Tuning a three-helix minibinder against hemerythrin

The target is hemerythrin: MTTEALKTMSRPSTLIEWTDELAVGIQEIDDQHRLLVSILNRLHTAMYEHQGKEVAENILGELIDYTKIHFAVEESLMRILGYPEADEHKQHHEELINEVKALQEKLRNGNRSISFELLHFLRMWLTKHIMNEDQLYAPFFLSKGAVATTDNKKSIVGRLWHSVFK

The starting design is a 64-residue minibinder: SERRMRMAEQLARTVLNILVREFGASEDDVLEVLMAIKDSKTADEHMRRFDDAAEKVRRRLEAQ

Modelled complex:
């Protein structure tokens, strides 16, 4: 079987196609969700193209690391804004992280490779979490604020951060 | 650890951007939060100070 024959075989181009249905309406959160989807799609590609166990395991590690940051952002916003379901949402975050870590440990200790079953579990969890949980908190978050007009919104935090932390 | 501190800093920058863009936080509001966290010795202390300061800013914005 030639490399060119493999390239002409029909396959999904991505595991998760980003659509506007996934957007929750908060730009920084949507940007984080896009990055998570991107990392998961890279893991799918690495497995489909047989790039090797070490490559796939490194991408899974990257996914886990960024997921923790993303969850911390959501949990911080929920505390600051007083979201009523913050504890339940945090529990769901902890459950996913624990499950993925357990699977990662089994991969390191056994003869298991990262499977398409794990990949599809992650796809289903991520899309379900966004659609069913994150989209529920977005209206609550937006109802707690008003948008003020500024001349230079994008650079304010970066400029002041540099000023304070040099 | 340094990794945890960098994660805490990334969290603070992200949430502050949201407060500015979506909730109208001013430059003074951002500076108040940054001054509250700048001397943190651990990631946990950094995150606790951030939550406290950011909550104060949010309550003032909501009261307006």
């Amino acid at each position: 079987m030639t490399t060119e024959a493999l390239k002409t075989m029909s396959r999904p181009s991505t595991l998760i196609e980003w659509t506007d249905e996934l957007a929750v309406g908060i730009q920084e959160i949507d940007d984080q969700h896009r990055l998570l989807v991107s990392i998961l799609n890279r893991l799918h590609t690495a497995m489909y193209e047989h790039q090797g166990k070490e490559v796939a395991e490194n991408i899974l590690g990257e996914l886990i690391d960024y997921t923790k940051i993303h969850f911390a952002v959501e949990e911080s916003l929920m505390r600051i804004l007083g979201y009523p379901e913050a504890d339940e949402h945090k529990q769901h975050h902890e459950e996913l992280i624990n499950e993925v870590k357990a699977l990662q440990e089994k991969l390191r200790n056994g003869n298991r490779s990262i499977s398409f079953e794990l990949l599809h579990f992650l796809r289903m969890w991520l899309t379900k979490h966004i659609m069913n949980e994150d989209q529920l908190y977005a209206p609550f978050f937006l109802s707690k604020g008003a948008v003020a007009t500024t001349d230079n919104k994008k650079s304010i935090v970066g400029r002041l951060w540099h000023s304070v932390f040099k | 650890s340094e990794r945890r501190m960098r994660m805490a800093e990334q969290l603070a920058r992200t949430v502050l951007n949201i407060l500015v863009r979506e909730f109208g936080a001013s430059e003074d509001d951002v500076l108040e939060v940054l001054m509250a966290i700048k001397d943190s010795k651990t990631a946990d202390e950094h995150m606790r100070r951030f939550d406290d300061a950011a909550e104060k800013v949010r309550r003032r914005l909501e009261a307006q």

The binder's first helix runs along the target's I69, V73 and L77, reaching E28 and F141, while another side of it meets target V157 and W161. The second helix lies against the target's I156 to F165 stretch, and the third touches target R79, I80 and L81. Every structure and binding outcome here comes from computation, with nothing measured. Swaps are always in the binder, and each design is compared with the reference, the best design so far.

1. What is the predicted binding outcome of D51Y with A54Y? Result: a reduction. In the reference, binder D51 forms a salt bridge with target R79, and A54 rests against target I80. The variant has no reliable pose, so its contacts are unknown. Losing the charge pair or crowding the site with two large rings could be responsible.

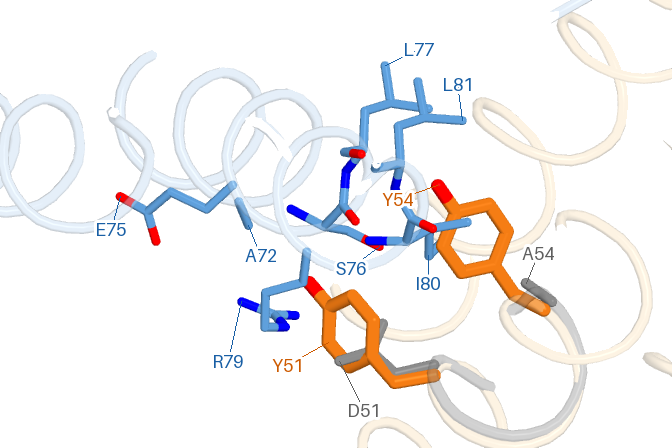
D51Y and A54Y laid onto the earlier pose near target R79 and I80, with old side chains gray, new ones orange and target residues blue. Here and below, any dashes link polar atoms that lie close in one sampled model; a bond that most other predictions lack is treated as absent in the text.

2. Could R13K with L16F boost binding? Result: no, predicted binding falls sharply. Binder R13 originally lies against target W161, and L16 against target V157. The variant cannot be placed with confidence. Lysine lacks arginine's flat guanidinium group and phenylalanine needs more room than leucine, so either might fit poorly.

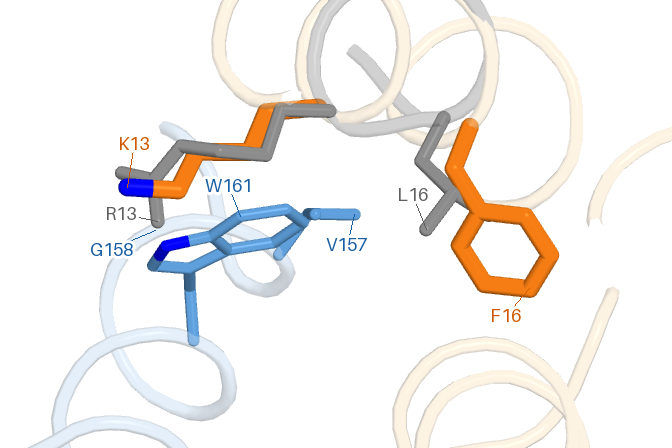
R13K and L16F beside target V157 and W161.

3. Is V15Q with E27Y expected to increase affinity? Result: no, a large decrease is expected. Binder V15 touches target L77, while E27 contacts target I156 and L160 and pairs with R159. No dependable pose emerges, but putting an amide against a greasy patch and removing a salt bridge are both plausible costs.

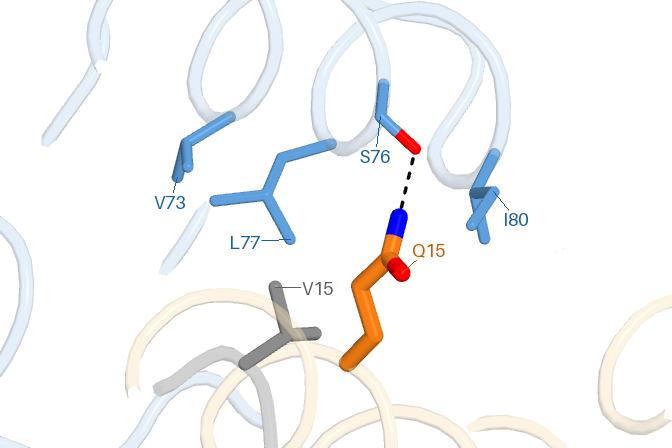
V15Q among target V73, S76, L77 and I80.

4. What do Q10I and R13L do to binding? Result: they impair it in the prediction. The new side chains keep the old partners, target I69 and W161 respectively, while binder A12 loses touch with W161. Making these positions hydrophobic brings no new partners, and the contacts say little more about the decline.

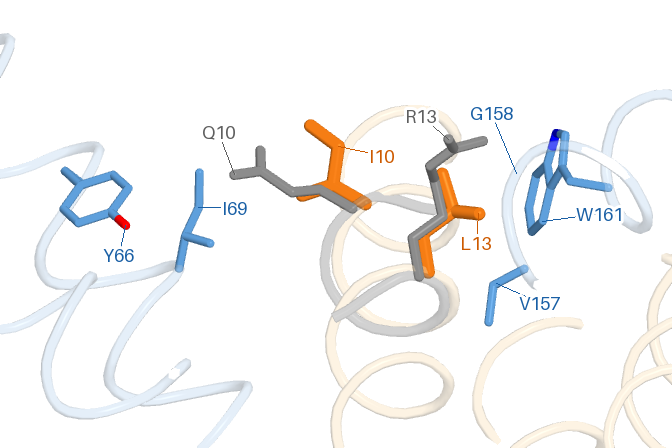
Q10I and R13L near target I69 and W161.

5. What should we expect E9R and V20E to do to binding strength? Result: probably nothing. Binder R9 keeps target W161 and adds F165. Position 20 leaves target K153 and hydrogen bonds to the backbone of I156 and V157. Binder V30 gains a contact, but M35, I37 and A54 each lose one, so gains and losses may cancel.

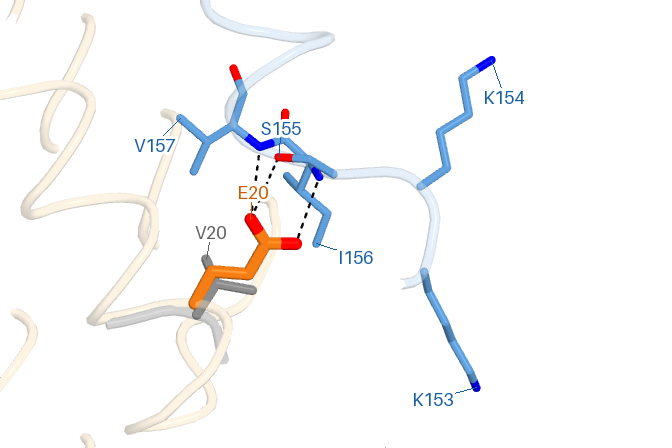
V20E beside the target's K153 to V157 segment.

6. What is the predicted outcome of R13Y with T14W? Result: no meaningful shift. Binder Y13 extends from target W161 onto V157 and G158. W14, however, only grazes target E28, where threonine sat against both E28 and V73. The binder also loses contact with target K153 and its salt bridge to K144, perhaps offsetting the tyrosine's wider reach.

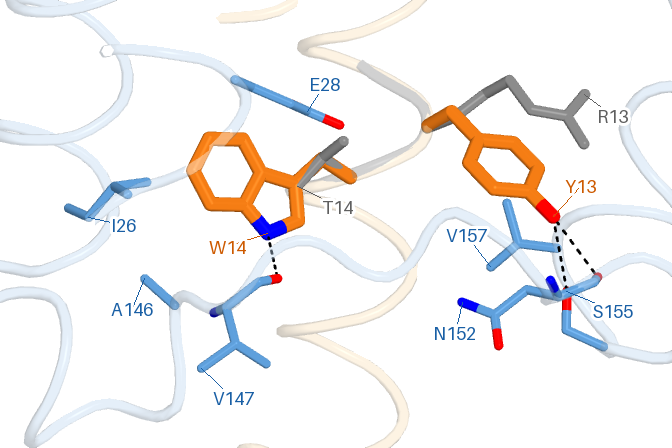
T14W and R13Y, with the old binder laid onto the new pose, near target E28 and V157.

7. Could V30F with A54V strengthen binding? Result: no, predicted binding drops. Binder V30 sits against target V157 and L160, and A54 against target I80. Both swaps add bulk where small side chains already reach the target. Crowding is a reasonable guess, though the modelled pose is too uncertain to confirm it.

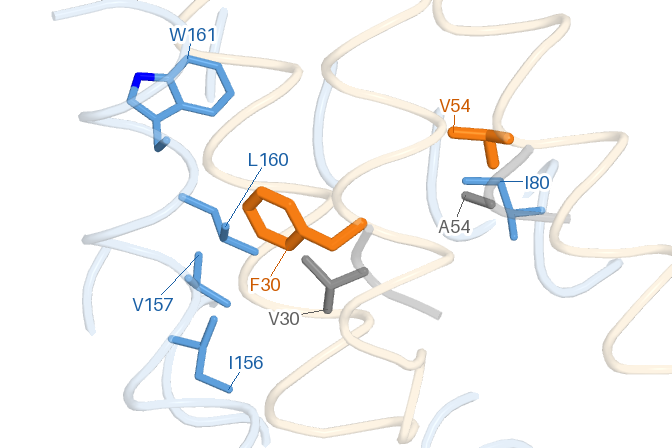
V30F and A54V with target V157, L160 and I80.

8. Is R21E with H46F expected to raise affinity? Result: no, little change is expected. Binder R21 gives up its salt bridge with target E28, and the glutamate only brushes that region. Position 46 hardly reaches target W161 with either side chain. The salt bridge seems dispensable, at least in this pairing.

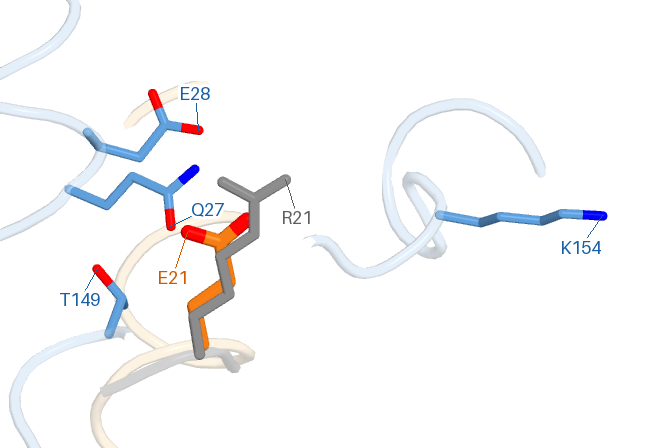
R21E near target Q27, E28 and T149.

9. What do L11T and D51E do to binding? Result: they greatly enhance predicted binding, and this design becomes the reference. The smaller T11 keeps target A72 and V73 but releases S76. The longer E51 holds the salt bridge to target R79, packs against it and hydrogen bonds to S76. Binder V15 also gains target V73. Threonine may make room for glutamate, but neither swap is tested alone.

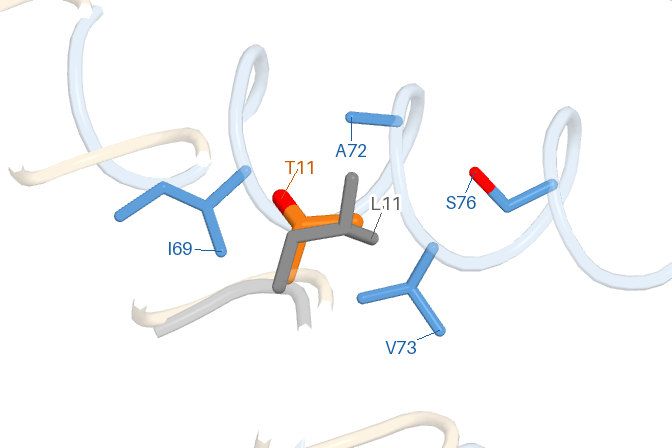
L11T beside target A72, V73 and S76.

10. What would we expect from I18H with E27Q? Result: probably much weaker binding. Binder I18 nestles among target I26, E28, I29 and L77. Histidine hydrogen bonds to E28 but loses I26 and I29. Binder Q27 keeps target L160 while losing I156 and the R159 salt bridge. The new hydrogen bonds apparently cannot repay the lost packing and charge pairing.

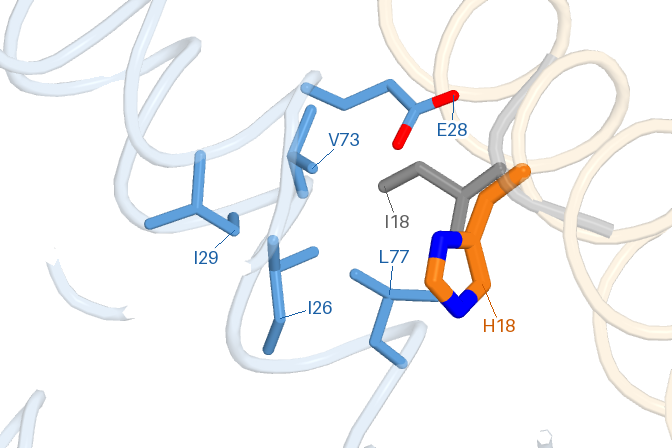
I18H among target I26, E28, I29 and L77.

11. What is the predicted outcome of L31Y with M35V? Result: essentially no shift. Position 31 trades target L160 for V164, and position 35 goes from a glancing touch on V164 to no consistent contact. These look like tolerant positions at the interface's edge.

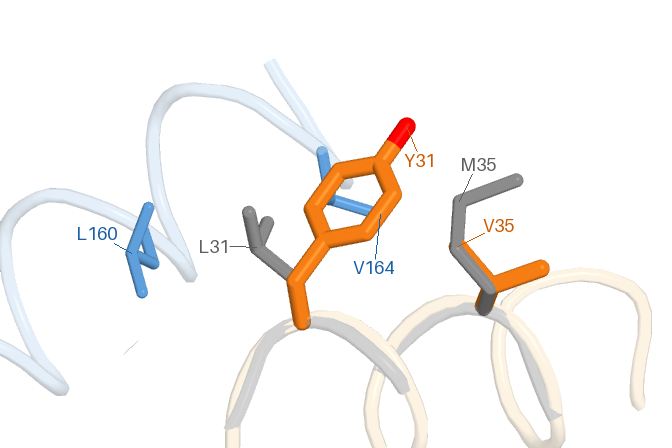
L31Y and M35V near target L160 and V164.

12. Could I18V with A54V boost binding? Result: no, a steep reduction is predicted. One carbon shorter, binder V18 loses target I26 and I29, as histidine did. V54 still meets target I80, but binder F50 loses that contact and E51 packs less against target S76 and R79. Despite a new salt bridge from binder R21 to target D151, an underfilled pocket and a disturbed third helix may both cost binding.

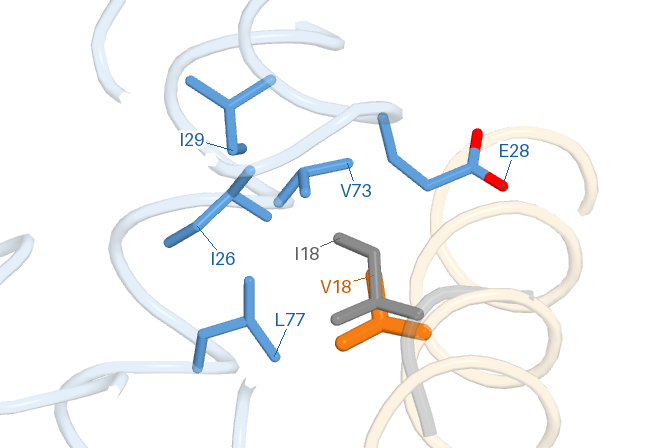
I18V among target I26, E28, I29 and L77.

13. Is M7K with A12R expected to increase affinity? Result: no, a large decrease is expected. Binder K7 keeps target I69 and trades contact with K68 for a salt bridge to D65. R12 stays on target W161, as alanine did. Binder E9 and L16 gain contacts with W161 while I37 loses its own, and F50 leaves target I80. The bulky arginine may disturb the fit, though the contacts do not clearly explain so large a drop.

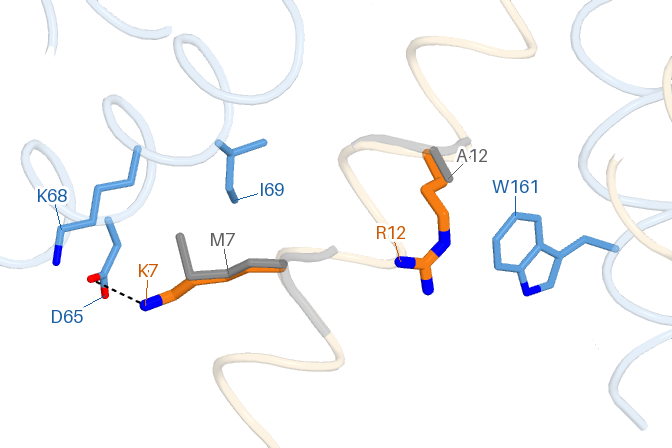
M7K and A12R near target D65, I69 and W161.

14. What do L16V and V20L do to binding? Result: they badly impair it in the prediction. Binder V16 still touches target V157, and position 20 moves from target K153 to I156. Nearby, binder N17 swaps packing on target E28 for a hydrogen bond, and I18 loses target I26 and I29. That recurring loss suggests the pocket matters even when I18 itself is unchanged.

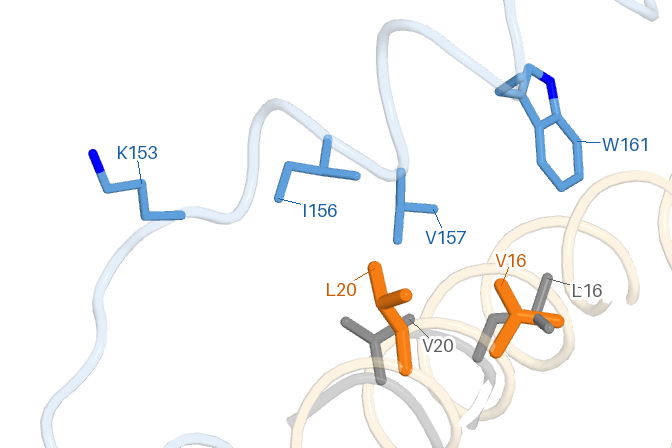
L16V and V20L near target K153, I156 and V157.

15. What should Q10E and E51L do to binding strength? Result: probably strengthen it, making this the new reference. Binder E10 lies on target I69, as glutamine did. L51 gives up the hydrogen bond and salt bridge but stays against target S76 and R79 and adds I80. Nonpolar packing may suit this spot as well as charge does, although Q10E could also contribute.

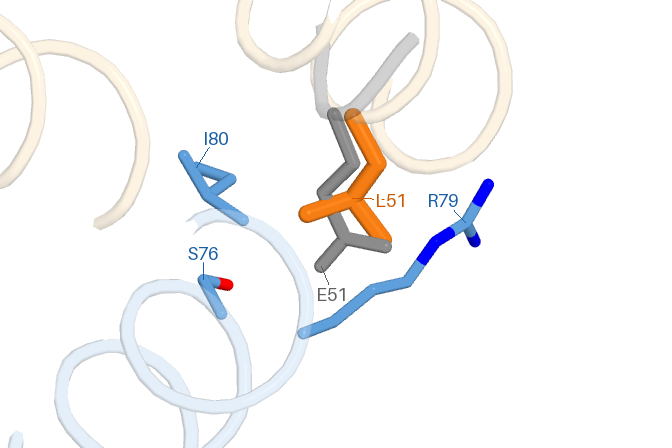
E51L against target S76, R79 and I80.

16. What is the predicted outcome of E22I with R58V? Result: a large reduction. Position 22 trades a backbone hydrogen bond with target A146 for contact with F141. Binder R58 touches target I80 and L81 and hydrogen bonds to the I80 backbone, whereas valine makes no lasting contact. The pose shifts: binder L19 gains target L77, I80 and L81, but E9, A12 and R13 leave target W161. Losing those anchors plausibly outweighs the new packing.

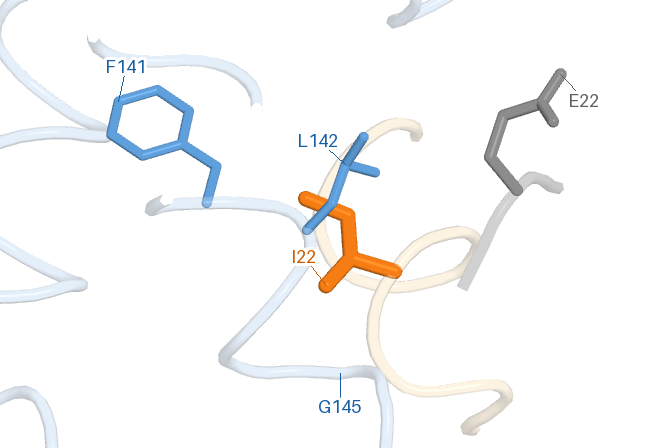
E22I near target F141, L142 and G145, with the old binder laid onto the new pose.

The best design overall is design 15, which carries Q10E, L11T and D51L. It has a confidently modelled interface and is predicted to bind far better than the start: SERRMRMAEETARTVLNILVREFGASEDDVLEVLMAIKDSKTADEHMRRFLDAAEKVRRRLEAQ

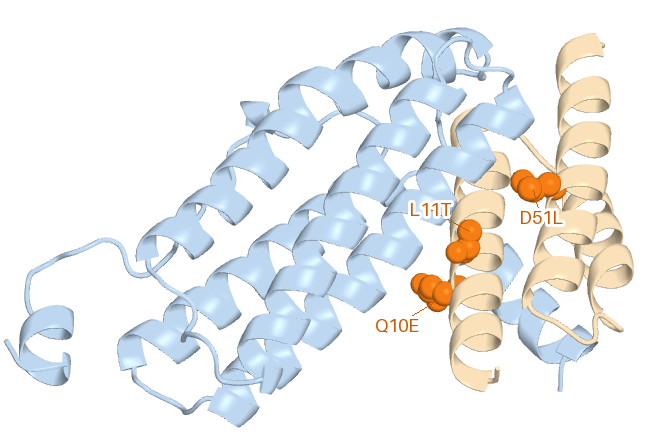
The final complex, with the target pale blue, the binder pale orange and side chains that differ from the start as orange spheres.

So what does this target want? The predictions favor closely fitted nonpolar contacts. Binder I18 fills the pocket of target I26, I29 and L77, T11 and V15 cover target V73, and F23 meets target L81 and F141. Binder A12, L16, V30, L34 and I37 hold the target's V157 to F165 stretch.

Near target S76, R79 and I80, they favor leucine at binder position 51, or glutamate as second choice, with threonine at 11 and alanine at 54. In the best design, binder D52 and E55 supply the salt bridges to R79. An acid at binder 27 facing target R159 and a long arginine at 58 also seem worth keeping, while binder positions 21, 31, 35 and 46 appear more forgiving.

The predictions disfavor a shorter or polar residue at binder 18, extra bulk at 12, 30 or 54, and resizing L16. Because every swap comes paired with another, these are leanings rather than isolated effects.